# Refining a nanobody against a bacterial OsmC-like protein

The target is an OsmC-like protein from bacteria, with this sequence: MGKFSNIGDEPAGLLGTDTGMSPTEYIMQALAGCYTATLTMMAAEKGIDLDGIELDLNFDIDLNGFLGLNSTVRKGAKSIRVDVHLTSKTASREELEALVSEMKNTSPIHDTLANPVEMITRLV

The site of interest spans helical residues (P23 to E25, M28, L63, N64, F66 and L67), a strand (L57 to D60) and loop residues (E10, P11, G20 to S22, I61, D62 and L69).

The binder is a 113-residue nanobody (VHH), which starts as: EVQLVESGGGVVQPGGSLRLSCVASRINIRYSFMAWYRQTPGNQRDWLATIDNNEQIVYADSVKGRFTVSRDNAKNTVYLQMNSLRPEDTALYYCRDLFRYYWGQGTLVTVSS

Backbone model:
């Protein structure tokens, strides 16, 4: 089971300069980046002032599947959990909740991770 | 450059204990799955244990109950506590980030009288 935390109210923290990130960390950073960009865009469109965006991500893997120790357990994540912390001086709780709900319906990275994607791999 | 540096090896009598450390640099192990391996001359590396970033652990049967893995993300370090050591545990011990192809120099553990 895995857990990631991303602290920042700007995109730079999501694609950080850390050249040593693991593959699962890159997936989480891609999701966090997409969520942040989507929230920023939608807030601007609605005239909502966001003072801060903080995302805590958790990537749940069962090591028995990941390591191939039990063939009935999937190798990939069982779930990805994201805690969204929004700071605003002017928006109500209800407005912020609606923003997060709409973000999930708008984010292409969310959709890519939440649904099956055909994978085509070949040696060239 | 990314480095994994193992330490804490040495000579110990059968039944003894050692604690190995693996310090990482240039990567943040907080988000990585870390593993311990060991190798005797002329043989492939044997997997011993893996710890994920939530501190869930899987051990090889050969060390279960005797070895314990832990991590300290603040120090960017993974540990291997080895108890009830046997002559068969004599080997060069390596840590590894399972998502990367880095091996350290290893630390030698010798279990003998």
């Amino acid at each position: 089971m895995g857990k990631f935390s991303n602290i920042g109210d700007e995109p730079a923290g999501l694609l950080g300069t850390d050249t040593g990130m693991s593959p699962t960390e890159y997936i989480m950073q891609a999701l966090a980046g997409c969520y942040t960009a989507t929230l920023t865009m939608m807030a601007a469109e609605k005239g909502i002032d966001l003072d801060g965006i903080e995302l805590d991500l958790n990537f749940d893997i069962d090591l028995n599947g990941f390591l191939g120790l039990n063939s009935t357990v999937r190798k990939g994540a069982k779930s990805i959990r994201v805690d969204v912390h929004l700071t605003s001086k002017t928006a109500s709780r209800e407005e912020l909740e609606a923003l997060v709900s709409e973000m999930k319906n708008t984010s292409p990275i969310h959709d890519t991770l939440a649904n099956p994607v055909e994978m085509i791999t070949r040696l060239v | 450059e990314v480095q994994l540096v193992e330490s804490g090896g040495g000579v110990v009598q059968p039944g003894g204990s050692l604690r190995l450390s693996c310090v990482a640099s240039r990567i943040n192990i907080r988000y990585s799955f870390m593993a311990w391996y060991r190798q005797t001359p002329g043989n492939q590396r044997d997997w011993l244990a893996t710890i994920d970033n939530n501190e869930q652990i899987v051990y090889a049967d050969s060390v279960k109950g005797r070895f314990t893995v832990s991590r300290d993300n603040a120090k960017n370090t993974v540990y291997l506590q080895m108890n009830s050591l046997r002559p068969e545990d004599t080997a060069l011990y390596y840590c590894r980030d399972l998502f990367r192809y880095y091996w350290g120099q290893g630390t030698l553990v010798t279990v003998s009288s």

Numbering runs sequentially along each chain and follows no antibody scheme. All structures and binding outcomes here are computed, not measured.

## Design 1: R30Y

With R30Y in CDR1, the binder is expected to bind about as tightly as the starting design. An aromatic ring replaces a positive charge, but neither version settles into a reliable position on the target, so no contacts can be compared. The starting design remains the running best.

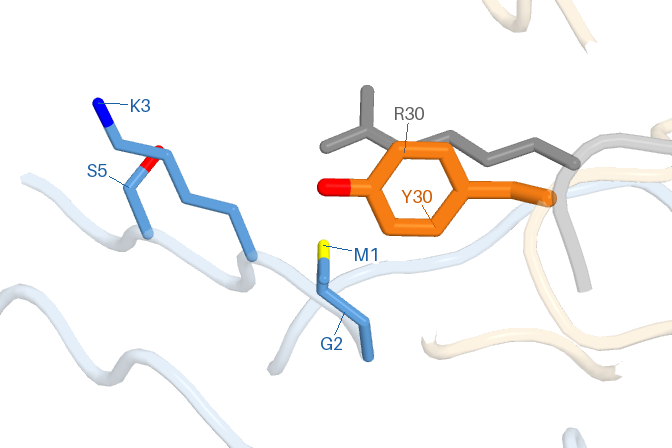
R30Y with the old side chain in gray, the new one in orange, and target residues M1, G2, K3 and S5 in blue. In every panel, a dashed line is a polar contact in that particular model; some don't hold up in repeat predictions, and the text doesn't count them.

## Design 2: F33Y

After F33Y in CDR1, the binder is predicted to lose affinity relative to the running best. Tyrosine adds only a hydroxyl, which can be costly to bury without a hydrogen-bond partner. With the binding geometry uncertain, that explanation is tentative. F33 stays.

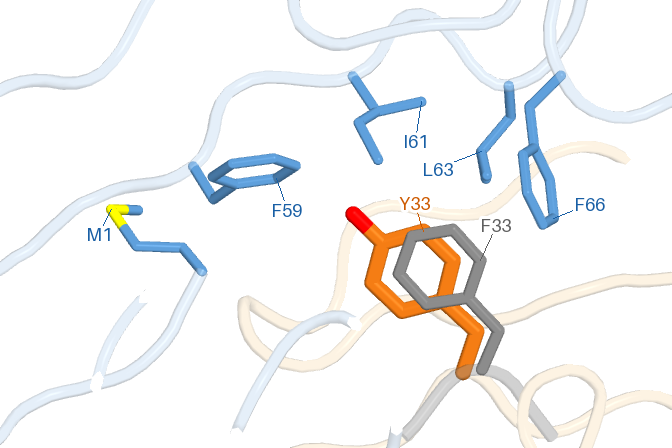
F33Y with target residues M1, F59, I61, L63 and F66.

## Design 3: N28D

Given N28D in CDR1, modelled binding stays about level. Aspartate keeps the shape of asparagine while adding a negative charge, and the nanobody still finds no well-defined placement. The substitution is dropped.

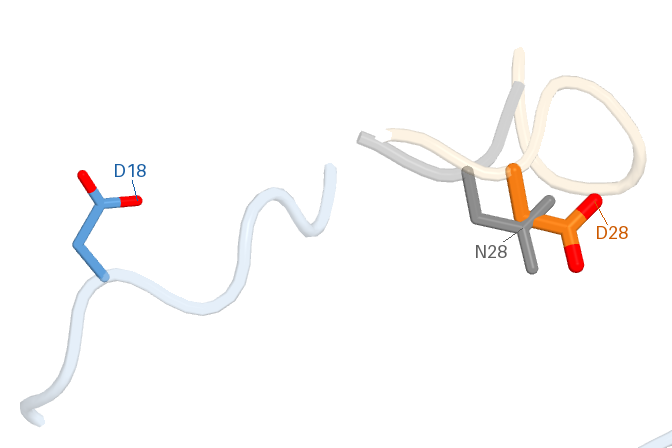
N28D with target residue D18.

## Design 4: D52K

Under D52K in CDR2, predicted binding is impaired. A short acidic side chain becomes a long basic one. Neither version docks convincingly, so contacts cannot say whether length or charge is responsible, and D52 is retained.

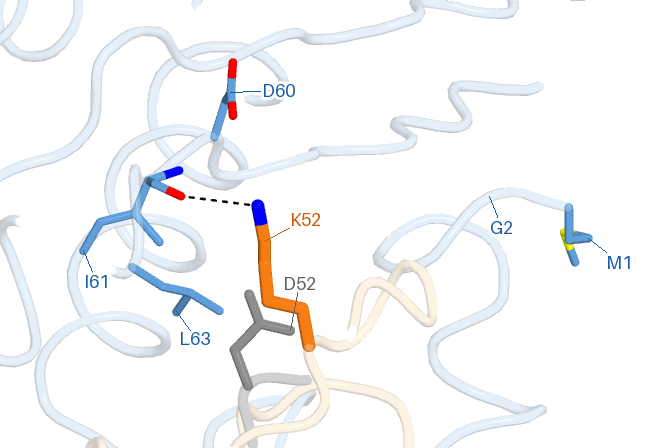
D52K with target residues M1, G2, D60, I61 and L63.

## Design 5: D52P and R100I

After D52P in CDR2 and R100I in CDR3, computed affinity is reduced. Proline restricts the backbone, while isoleucine removes arginine's charge and hydrogen-bond donors. Either could be harmful, and there is no dependable complex to help separate them. Both are discarded.

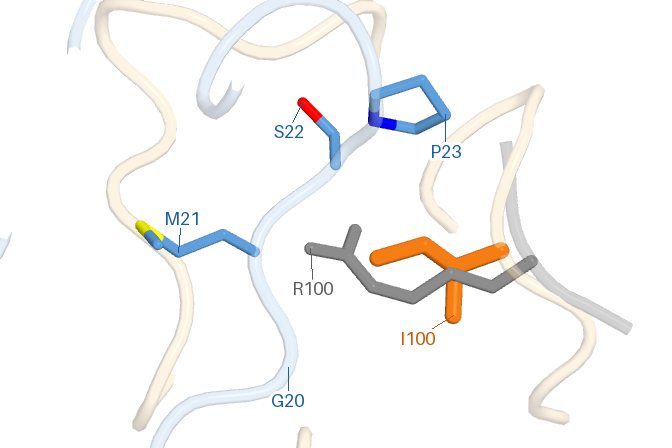
R100I with target residues G20, M21, S22 and P23.

## Design 6: R26Y and T50Y

With R26Y in CDR1 and T50Y in CDR2, the binder is expected to bind less tightly. One tyrosine removes a charge and the other adds considerable bulk. The binder's orientation remains unresolved, so the loss has no clear structural cause. Neither substitution is kept.

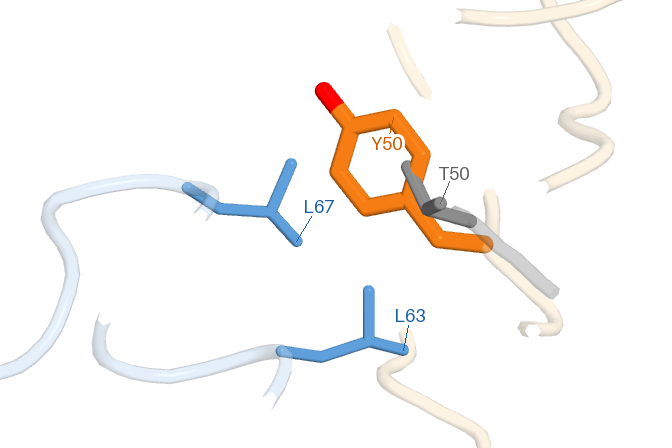
T50Y with target residues L63 and L67.

## Design 7: I57V

After I57V in CDR2, predicted affinity is roughly on a par with the running best. Valine is one carbon smaller but still branched and hydrophobic. This conservative change leaves the docking uncertain and is not adopted.

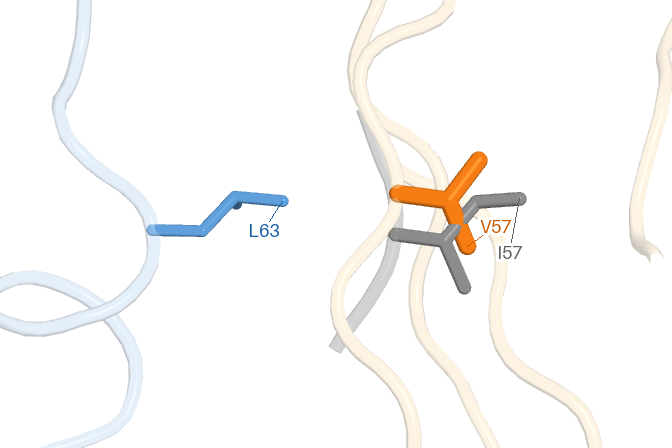
I57V with target residue L63.

## Design 8: L98Y

Given L98Y in CDR3, computed binding holds about steady. A larger, partly polar ring replaces an aliphatic side chain without establishing a clear binding mode. The running best keeps L98.

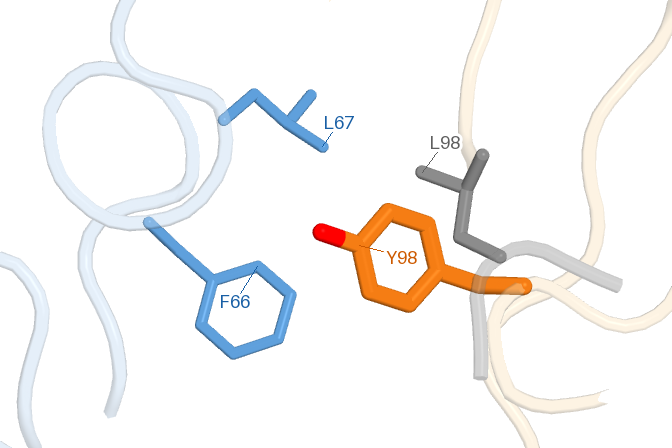
L98Y with target residues F66 and L67.

## Design 9: N54Q

Under N54Q in CDR2, predicted binding is essentially preserved. Glutamine carries the same amide one carbon farther out, but no partner can be assigned to it with confidence. N54 stays.

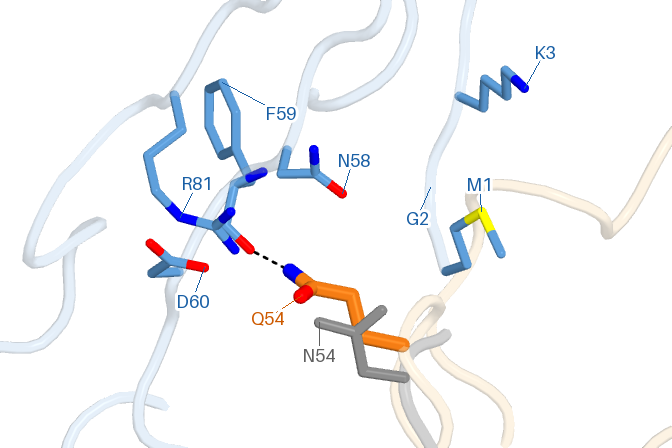
N54Q with target residues including N58, F59 and D60.

## Design 10: N28S

After N28S in CDR1, modelled affinity is about unchanged, and the complex is still poorly defined. Serine and aspartate are both tolerated here, which suggests that the starting design depends little on this amide. N28 is retained.

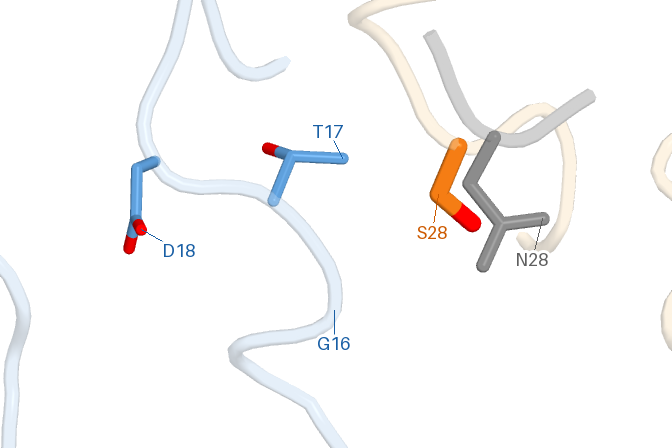
N28S with target residues G16, T17 and D18.

## Design 11: N53D

With N53D in CDR2, the binder is expected to bind about as tightly as before. The side chain loses its hydrogen-bond donor and gains a negative charge, with no trustworthy contacts in either form. The starting design is still the running best.

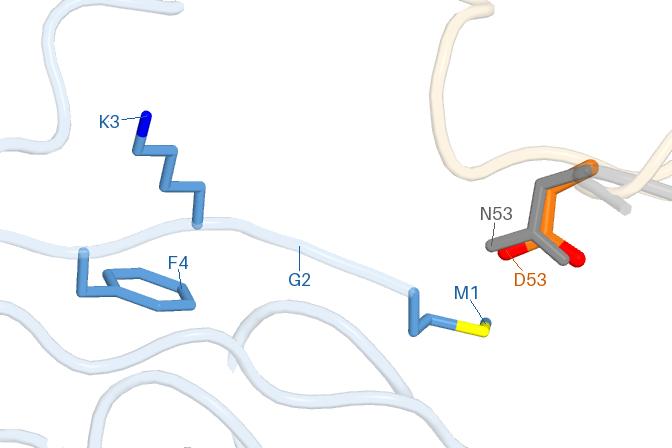
N53D with target residues M1, G2, K3 and F4.

## Design 12: F99Q

After F99Q in CDR3, the binder is predicted to gain affinity over the running best. With F99 it has no reliable placement, whereas with Q99 it takes up a defined position. The glutamine rests against target S22 and P23 and forms a hydrogen bond to target T24.

This part of the target, where a loop enters a helix, offers hydroxyl and backbone groups. An amide can pair with such groups as a phenyl ring cannot, which plausibly helps to anchor CDR3. F99Q is carried forward.

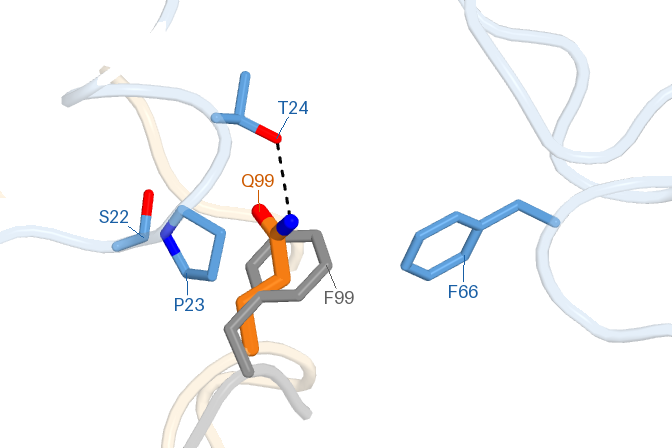
F99Q with target residues S22, P23, T24 and F66.

## Design 13: Y31N

Given Y31N in CDR1, predicted binding rises. Y31 simply lies against target E25. N31 keeps that contact, adds a hydrogen bond to E25 and also touches target M28.

The short amide probably sits closer to this helix than the bulky ring does, placing a donor where the glutamate can use it. A smaller residue can thus engage a surface more fully. Y31N joins F99Q in the running best.

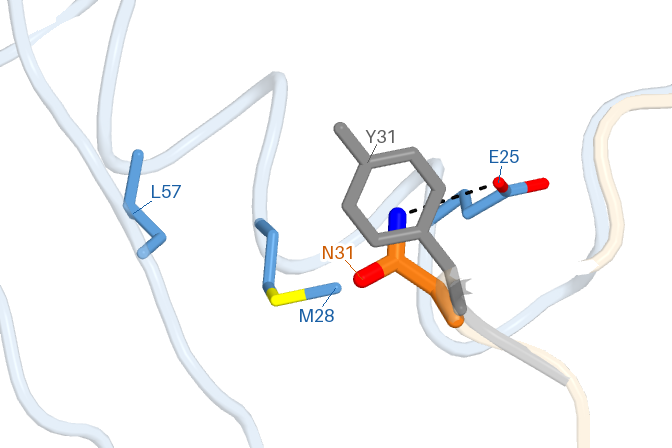
Y31N, with the old binder laid onto the new pose, beside target residues E25, M28 and L57.

## Design 14: Y101F

Under Y101F in CDR3, modelled binding is more or less preserved. Neither ring makes a lasting contact with the target, so the hydroxyl appears to matter little. Elsewhere, binder N31 picks up a hydrogen bond to the backbone of target G2, without evident benefit. The running best keeps Y101.

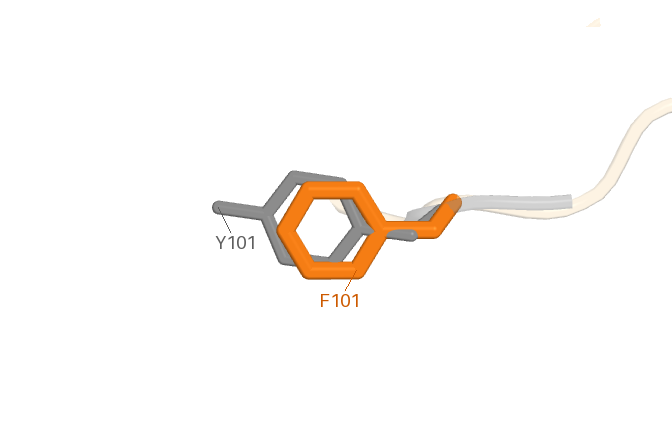
Y101F, with the old binder laid onto the new pose and no target residue near enough to draw.

## Design 15: D52S

After D52S in CDR2, predicted affinity is improved. Aspartate and serine both sit against target L63, so the difference shows up nearby. Binder Q56 now contacts target D62 and forms hydrogen bonds to it and to the backbone of L63.

A carboxylate is likely a poor neighbor for a leucine, especially with the acidic target residues D60 and D62 in the same stretch. Small, neutral serine may let CDR2 settle closer. Removing the negative charge is probably not enough, since lysine at this position lowers predicted binding in the starting design, as does proline together with R100I. D52S is carried forward.

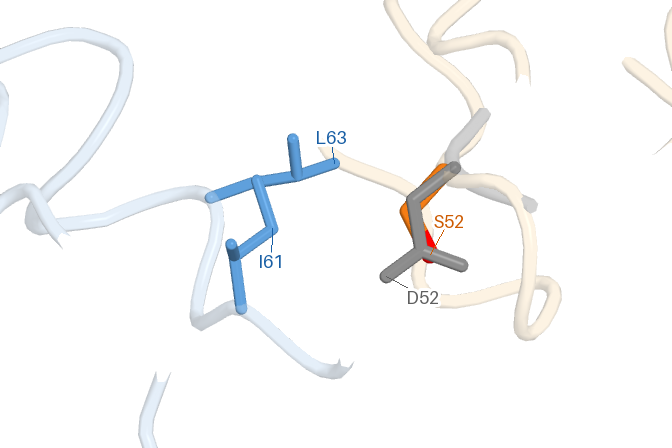
D52S with target residues I61 and L63.

## Design 16: I57T and V58P

With I57T and V58P in CDR2, the binder is expected to bind far less tightly. I57 only grazes target L63, and T57 has no consistent target contact. V58 lies against target L63 and L69, whereas P58 keeps only L63.

Proline is the likelier cause: it gives up a hydrophobic contact and lacks a backbone NH, which could distort the local structure. Position 57 tolerates valine in the starting design, but polar threonine is a different change, so its share of the loss is unknown. Both substitutions are rejected.

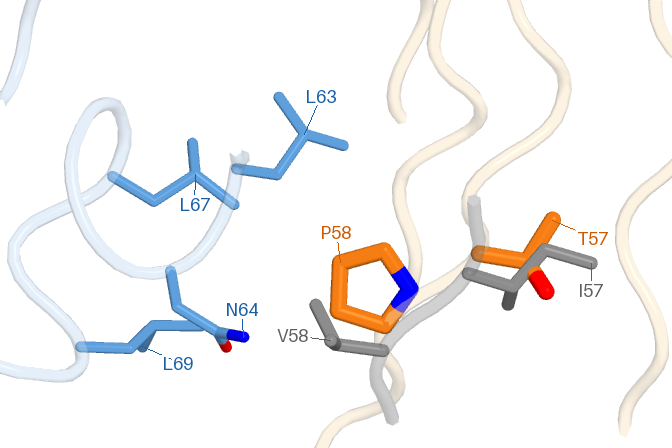
V58P and I57T with target residues L63, N64, L67 and L69.

## Design 17: S32A and T50A

After S32A in CDR1 and T50A in CDR2, the binder shows a predicted gain in affinity over the running best. Position 32 makes no persistent target contact in either form. T50 presses against target L63 and L67, while A50 only brushes them.

New contacts appear elsewhere: binder F33 meets target T24, binder W47 meets target L69, and binder L98 meets target L67. Trimming position 50 may make room for the target's leucines to nestle among larger hydrophobic side chains. That would fit the predicted loss in the design containing bulky T50Y, but neither alanine is tested alone, so the credit belongs to the pair. Both are kept.

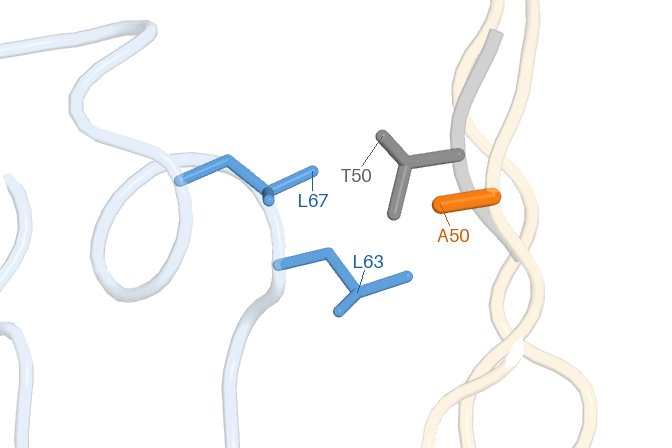
T50A with target residues L63 and L67.

## The best design and what the target wants

Design 17 is the best overall. It carries Y31N, S32A, T50A, D52S and F99Q, and it is predicted to bind far better than the starting design, through a confidently modelled interface.

Its sequence is: EVQLVESGGGVVQPGGSLRLSCVASRINIRNAFMAWYRQTPGNQRDWLAAISNNEQIVYADSVKGRFTVSRDNAKNTVYLQMNSLRPEDTALYYCRDLQRYYWGQGTLVTVSS

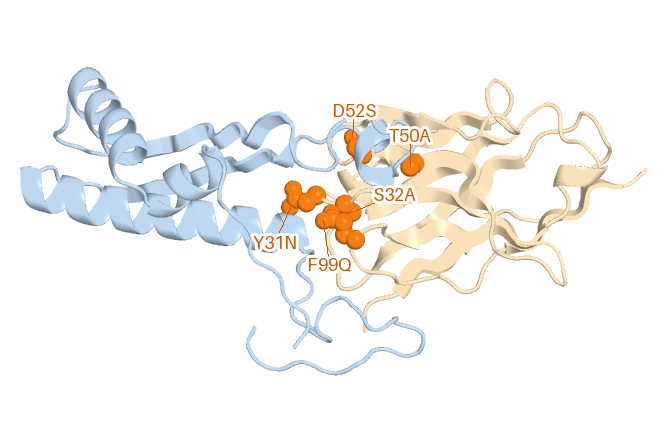
The whole final complex, with the target in pale blue, the binder in pale orange and the side chains that differ from the start as orange spheres.

Around target G20 to M28, the predictions favor polar side chains that form hydrogen bonds. Binder Q99 pairs with the side chain and backbone of target T24, and binder N31 with target E25. Each amide does better than the aromatic ring it replaces. Binder R100 adds a salt bridge to target E25 and a hydrogen bond to the backbone of target G20, while binder Y102 rests on target E10.

Along the target's strand and the residues just after it, the modelled interface again uses amides. Binder N53 bonds to the backbone of target F59, binder N54 to target N58 and D60, and binder Q56 to target D62 and the backbone of L63.

Over the hydrophobic patch of target I61, L63, F66, L67 and L69, the favored design keeps nonpolar binder residues F33, W47 (in the framework), V58 and L98. Beside them, the predictions favor small, uncharged side chains: serine at 52 and, together with A32, alanine at 50.

The predictions argue against tyrosine at binder position 33 and aspartate or lysine at 52. On the less specific evidence of paired substitutions, they also caution against proline at 52 or 58, bulk at 50 and the loss of R100.